Mutational analysis of a minibinder against a DUF2384 domain-containing protein

The target was a DUF2384 domain-containing protein from a Gammaproteobacteria bacterium; the sequence used may represent one domain of it.

Target sequence: MNNVATKMFFRLAEEWGLNRNQQITLLGAPSERTFYRWRSGHIAHLPHDTLERISVLSGIRDATHVLLPIPERANAWVKRPNETFGGRSALDVMLLGRVEHLYQVRRLLESWIA

Starting minibinder, 65 residues: SLVRVDLVLLSGGIKVIIAPKKDVSYRIEGGILYIRVRDQEFRFPKSDPDYEADKRDVKKILASQ

Here is the predicted structure of the unmutated complex.
Amino acid sequence: MNNVATKMFFRLAEEWGLNRNQQITLLGAPSERTFYRWRSGHIAHLPHDTLERISVLSGIRDATHVLLPIPERANAWVKRPNETFGGRSALDVMLLGRVEHLYQVRRLLESWIA
Amino acid sequence: SLVRVDLVLLSGGIKVIIAPKKDVSYRIEGGILYIRVRDQEFRFPKSDPDYEADKRDVKKILASQ
Repeated sequence: MNNVATKMFFRLAEEWGLNRNQQITLLGAPSERTFYRWRSGHIAHLPHDTLERISVLSGIRDATHVLLPIPERANAWVKRPNETFGGRSALDVMLLGRVEHLYQVRRLLESWIA
Repeated sequence: SLVRVDLVLLSGGIKVIIAPKKDVSYRIEGGILYIRVRDQEFRFPKSDPDYEADKRDVKKILASQ
């Protein structure tokens, strides 16, 4: 079974220590039944929105590792309170639930690379 | 030789600086870590959640060949 996108997401979820509700939110709020089907590998088709979210999340993860080559530091930064986000973490912003929040975090990280 | 110094600032921002190793130093005074890179100095109070990580990373850089 080839479900590269969902395998990438669930690995990221483990690295960031995300609970189930956080994972559901980042994937675009699938039903719990649909979420467990995706986690178990029963994937016939991912919605376009979910594929886009996974792509942006993967870009965020990659940008953190470019900026902070030590994986523990990169993964910890995502949950660190930030003045840039008014005291919220990058993860808190991502959990606001819309795909534009994911792009907001990615753009910030990318601005620090260049 | 050039080294890469990656700092997580008190604000939560990330600073990446490329500098000659000889231009990188640190000191600890009054419970505050000061990391100097060229003409810039960064301070990390012991209460900073990144104090230990920034201290460890700069010490590793200075110990490297």

The site combined helices and loops of the target. It offered hydrophobic side chains (Leu67, Leu68, Trp77 and Trp112), the positive charges of Arg73 and Arg80, and backbone groups available for hydrogen bonding. The starting binder met it with its first two strands and the loop between them, together with an acidic stretch running from a later loop into its helix.

Each candidate carried one mutation and was compared with the template, the best design up to that point. All structures and outcomes came from a structure prediction model rather than from measurement, and real binding may differ.

1. The A53G mutation made the starting design less likely to bind, by the model. Ala53, in the binder's helix, had rested against target Arg73, whereas the glycine candidate could not be placed reliably on the target. Glycine removes the methyl group and tends to loosen helices, and either effect may have contributed.

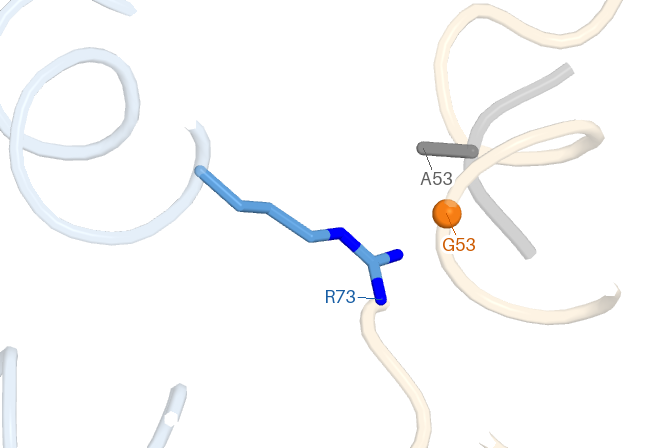
A53G beside target Arg73, with the old side chain in gray, the new one in orange and target residues in blue. Throughout, dashed lines are the polar contacts of just the one model drawn; only those that persist from model to model count as bonds in the text.

2. I14D also lowered the predicted likelihood of binding. From the binder's second strand, Ile14 had nestled among target Leu67, Leu68, Trp77 and Trp112. No dependable complex emerged with aspartate, probably because a carboxylate in such nonpolar surroundings would give up water without finding a compensating partner.

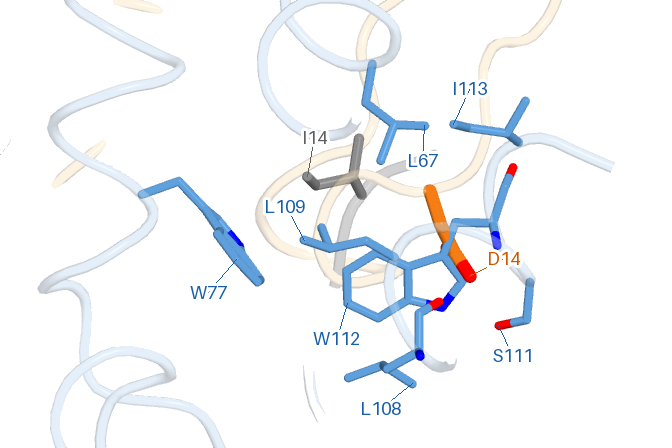
I14D, laid onto the earlier design's pose, with target residues including Leu67, Trp77 and Trp112.

3. With D50W, the model judged binding less likely. Asp50, in a binder loop, had formed salt bridges with target Arg73 and Arg80 and also lain against the latter. The tryptophan candidate had no well-defined position on the target. Although an indole ring can stack on arginine, it apparently could not replace a compact negative charge here.

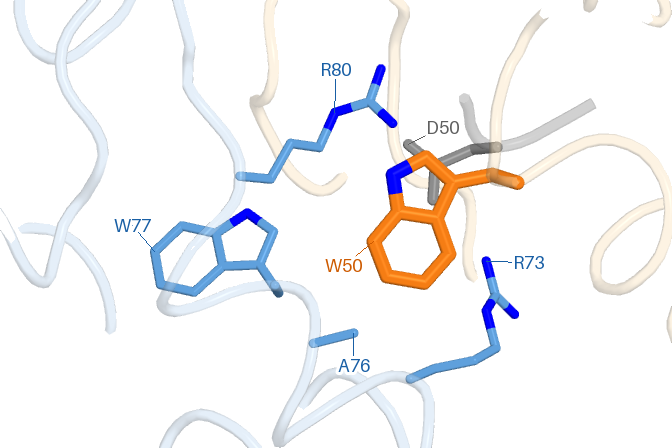
D50W with target Arg73, Ala76, Trp77 and Arg80.

4. D6S was far more likely to bind, by the model, and became the template. Asp6, on the binder's first strand, had only grazed target Leu67, Leu68, Pro69 and Arg73, while serine made a hydrogen bond to the backbone of Leu67. Binder Arg4 lost its own bond to that backbone, but Gly12 gained a backbone hydrogen bond to target Asn82 and Val16 came to rest on Leu67. A small, neutral hydroxyl plausibly suited this largely nonpolar edge better than a charge and let the strands settle closer.

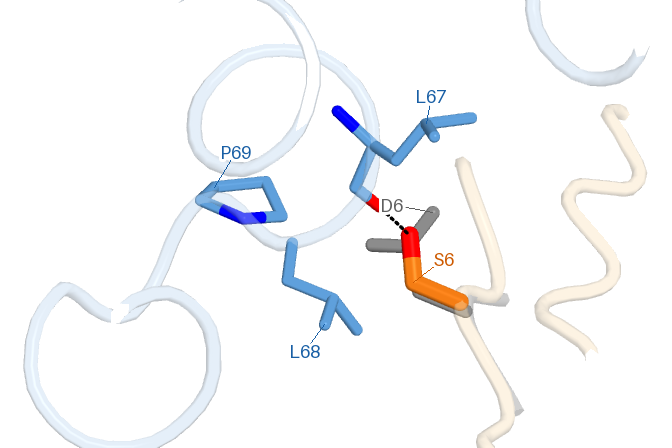
D6S with target Leu67, Leu68 and Pro69.

5. V8I left the new template much less likely to bind in the prediction. Val8, on the binder's first strand, had contacted target Leu68 and Arg80; isoleucine kept these neighbors and also reached Arg73 and Trp77. The wider contact did not account for the decline, although the extra carbon may have crowded a space that valine already filled.

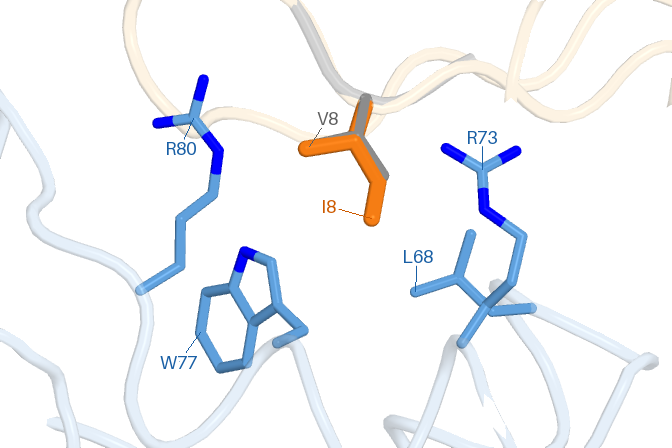
V8I with target Leu68, Arg73, Trp77 and Arg80.

6. For I14K, the modelled chance of binding fell sharply. The fit of binder Ile14 against target Leu67, Leu68, Trp77 and Trp112 gave way to an uncertain arrangement of the chains. Lysine has a long aliphatic stem, but its tip is charged. Together with I14D, this suggested that the hydrophobic patch rejected charge of either sign.

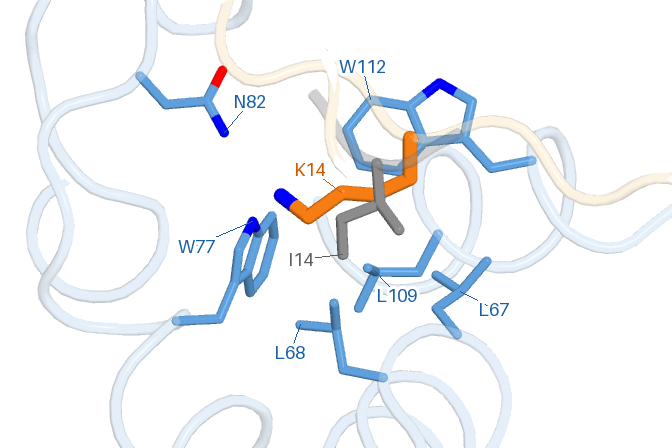
I14K with target residues including Leu67, Leu68, Trp77 and Trp112.

7. The P49A candidate was far less likely to bind, according to the model. Pro49 had merely brushed target Arg80, and alanine made no consistent contact. Elsewhere, binder Leu10 lost its backbone hydrogen bond to Arg80, Val16 left Leu67 and Asp50 lost its salt bridge with Arg73, while Asp57 gained contact with target Ile70. The proline probably mattered indirectly, by stiffening the loop that presented binder Asp48 and Asp50.

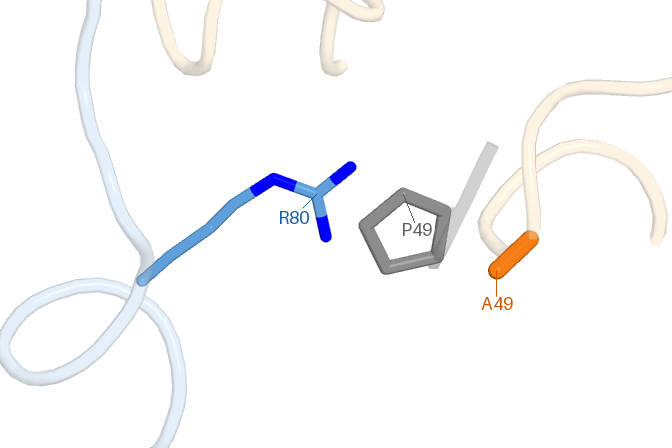
P49A beside target Arg80.

8. V8Y greatly reduced the predicted likelihood of binding. Where binder Val8 had fitted against target Leu68 and Arg80, tyrosine yielded no trustworthy model of the complex. Since both isoleucine and the much larger aromatic ring fared badly, limited room was the simplest interpretation of this position.

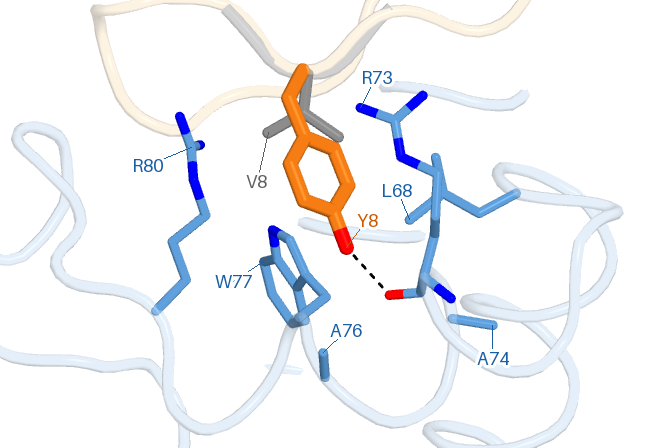
V8Y with target residues including Leu68, Arg73, Trp77 and Arg80.

9. L10P was more likely to bind, by the model, and was carried forward alongside D6S as the template. In the loop between the binder's first two strands, both leucine and proline hydrogen-bonded to target Arg80 through their backbone, so the contacts alone did not explain the gain. Proline restricts backbone rotation and may have held the turn in a shape suited to that bond.

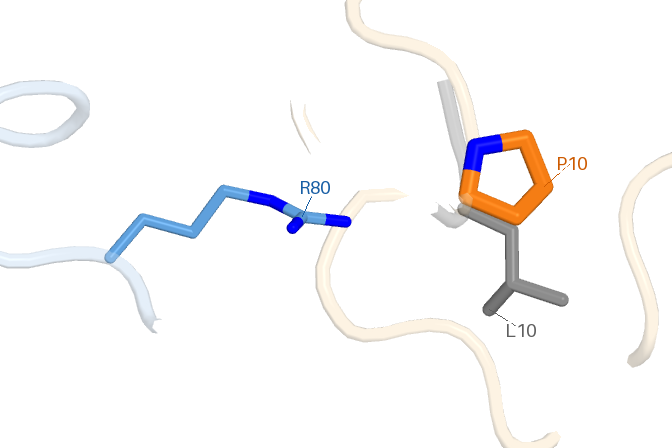
L10P beside target Arg80.

10. A53S left the predicted likelihood of binding essentially unchanged, and the template was kept. Serine lay against target Arg73 as alanine had, and binder Pro49 made fuller contact with Arg80. Set beside the glycine result, this implied that a small side chain was useful at this helical position but need not be nonpolar.

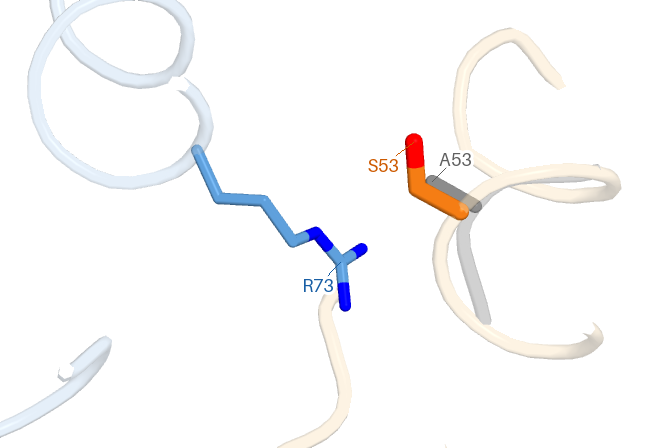
A53S beside target Arg73.

11. After K55L, the binder was about as likely to bind as before, by the model, and the mutation was not retained. Neither lysine nor leucine at this position in the binder's helix maintained contact with the target. Exchanging a charge for a hydrophobic group presumably mattered little because the side chain lay outside the interface.

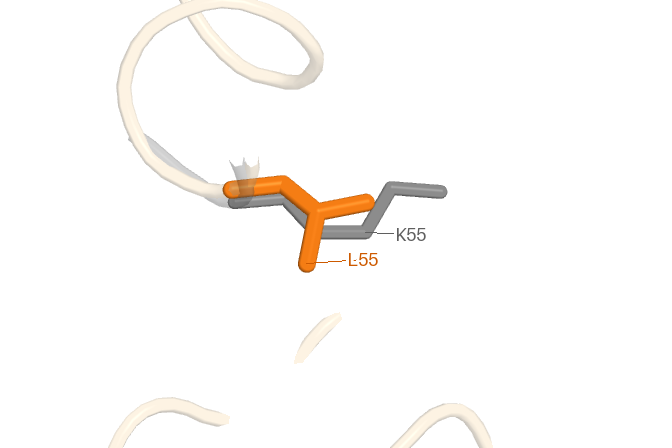
K55L, with no target residue close enough to be drawn.

12. The model rated P10Y much less likely to bind than the template. Binder Pro10 had supplied a backbone hydrogen bond to target Arg80, but with tyrosine the binder's placement became unreliable. The mutation removed the constraint of the proline ring and added a bulky group, either of which could have disturbed the turn.

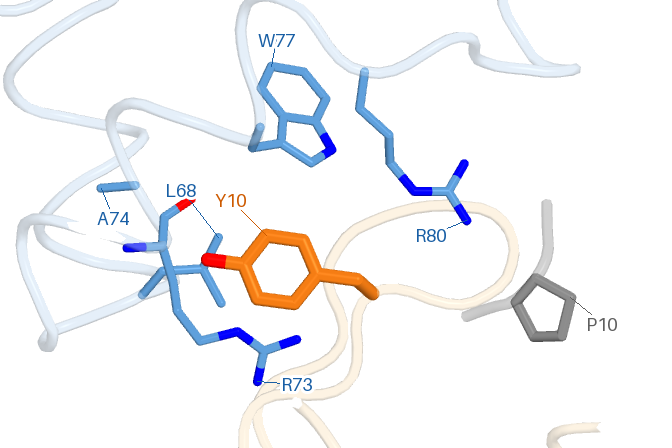
P10Y, laid onto the earlier design's pose, with target residues including Leu68, Trp77 and Arg80.

13. D50T made binding far less likely in the model. Threonine touched target Arg73 but lacked the aspartate's salt bridges with Arg73 and Arg80, and the interface rearranged. Binder Ser6 gained a backbone hydrogen bond to Arg73, Ala53 met target Glu72, and Arg56 paired with that glutamate. Meanwhile, binder Arg4 left Pro69, Val16 left Leu67, and Pro10 lost its bond to Arg80. With a small neutral residue faring poorly as well as tryptophan, the charge of Asp50 appeared to anchor the binder.

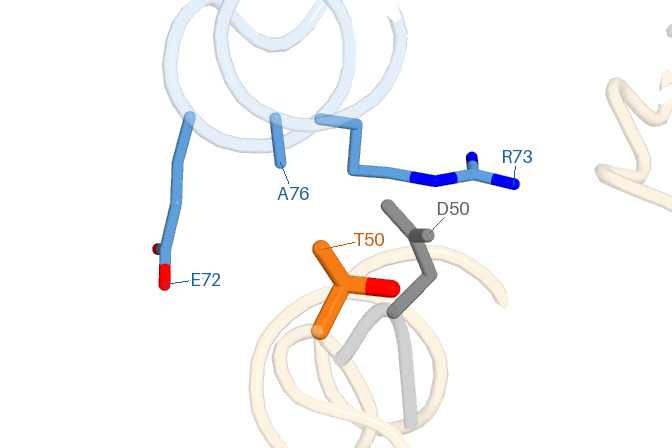
D50T, with the old binder laid onto the new pose, near target Glu72, Arg73 and Ala76.

14. S11I proved much less likely to bind, by the model. Like serine, isoleucine lay against target Glu83 and shared a backbone-to-backbone hydrogen bond with it, and binder Val8 additionally reached Trp77. These contacts offered no clear explanation. A branched hydrophobic residue may have been ill suited to the binder's turn or to its acidic neighbor on the target.

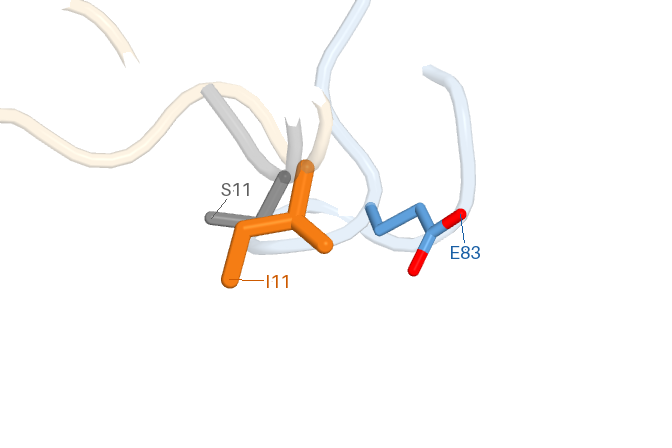
S11I beside target Glu83.

15. With D54H, the computed likelihood of binding dropped steeply. Asp54, in the binder's helix, had formed a salt bridge with target Arg73, whereas histidine made only a hydrogen bond to it. A potentially repulsive approach between binder Arg56 and Arg73 disappeared, but this did not compensate. A mostly neutral imidazole was probably a poor substitute for a carboxylate facing arginine.

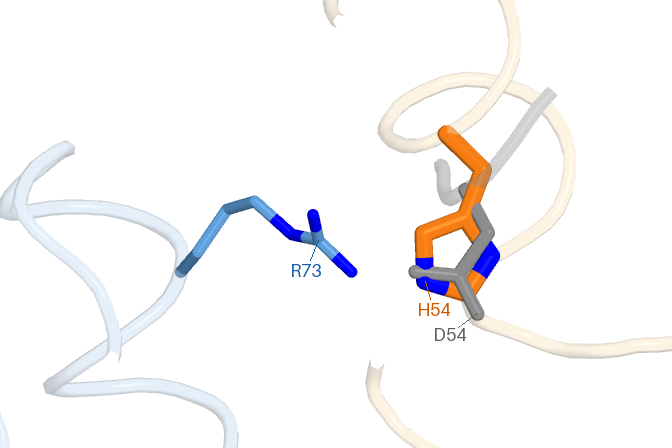
D54H beside target Arg73.

16. V16L was neither appreciably more nor less likely to bind, by the model, so valine stayed in the template. Either side chain, on the binder's second strand, rested on target Leu67, although with leucine binder Asp50 no longer lay as closely against Arg80. Unlike position 8, this position seemed to have room for a slightly larger aliphatic group.

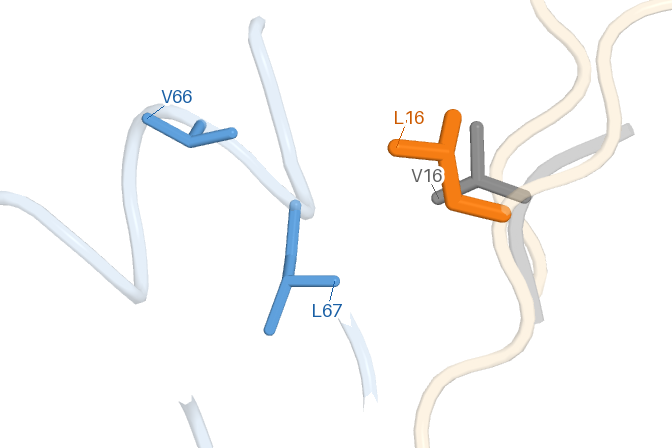
V16L with target Val66 and Leu67.

17. P10G gave a candidate that the model considered far less likely to bind. Glycine preserved the backbone hydrogen bond to target Arg80, and binder Val8 gained contact with Trp77, so no missing interaction explained the result. Flexibility was a plausible cause: proline had outperformed leucine, tyrosine and now glycine, as would be expected if the turn benefited from rigidity.

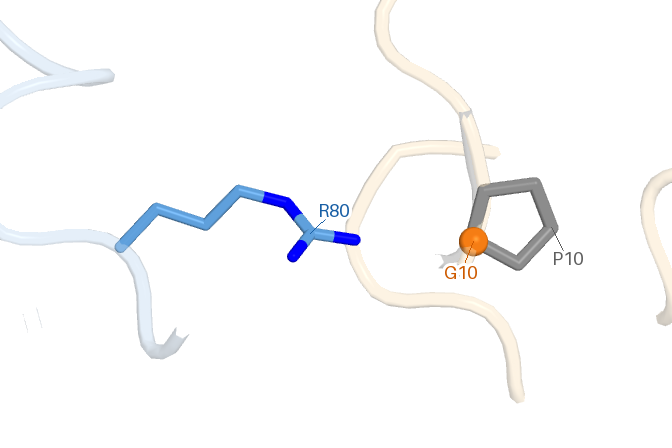
P10G beside target Arg80.

18. A53E lowered the modelled chance of binding. Glutamate kept alanine's contact with target Arg73 and added a salt bridge to it, which on its own would have suggested the opposite result. The longer acidic side chain may have been repelled by target Glu72 or by the binder's nearby aspartates. Across the residues tried here, small side chains did best, provided one was present.

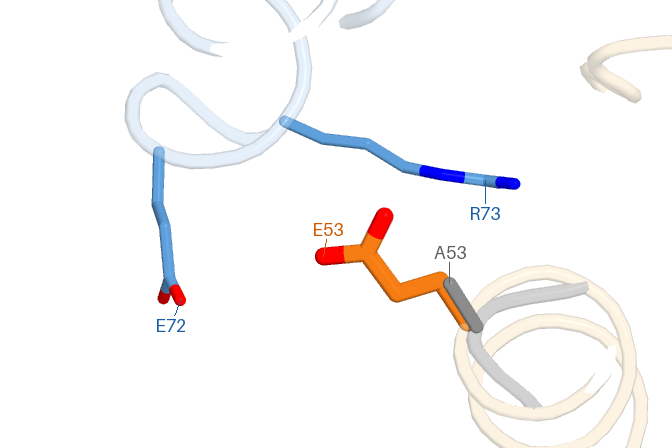
A53E with target Glu72 and Arg73.

The best design overall was therefore D6S/L10P. It was far more likely to bind than the starting design, by the model, and its interface was predicted with confidence.

Final sequence: SLVRVSLVLPSGGIKVIIAPKKDVSYRIEGGILYIRVRDQEFRFPKSDPDYEADKRDVKKILASQ

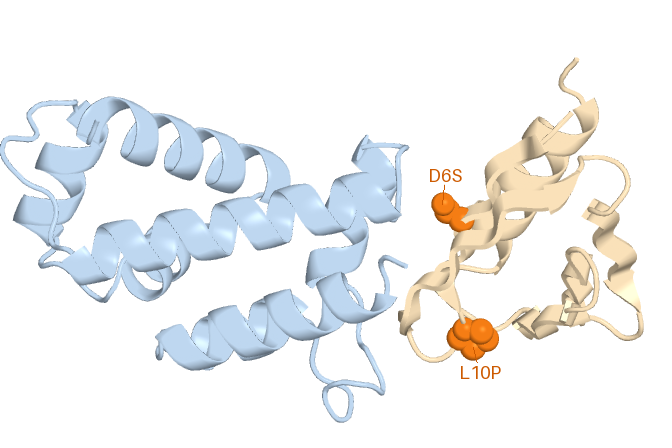
The whole final complex, with the target in pale blue, the binder in pale orange and the side chains changed by D6S/L10P as orange spheres.

Taken together, the predictions favored a binder that covered the target's hydrophobic patch with well-fitted aliphatic groups: Ile14 against Leu67, Leu68, Trp77 and Trp112, the small Val8 against Leu68 and Arg80, and valine or leucine at position 16 against Leu67. Beside this patch, they favored a small, neutral Ser6 bonding to the backbone of target Leu67. The binder's turn, from Leu9 to Gly12, offered its backbone to target Trp77, Arg80, Asn82 and Glu83, and did best with proline at position 10 and serine at 11.

Target Arg73 and Arg80 called for negative charge, supplied by binder Asp50 and Asp54 together with Asp48 and Asp57, which were never varied. Pro49 appeared to support this arrangement, and alanine or serine suited position 53. The predictions argued against charge at position 14, extra bulk at 8, isoleucine at 11, replacement of the proline at 10 or 49, loss of the carboxylate at 50 or 54, and glycine or glutamate at 53. An added contact, even a salt bridge, was not in itself enough to make predicted binding more likely.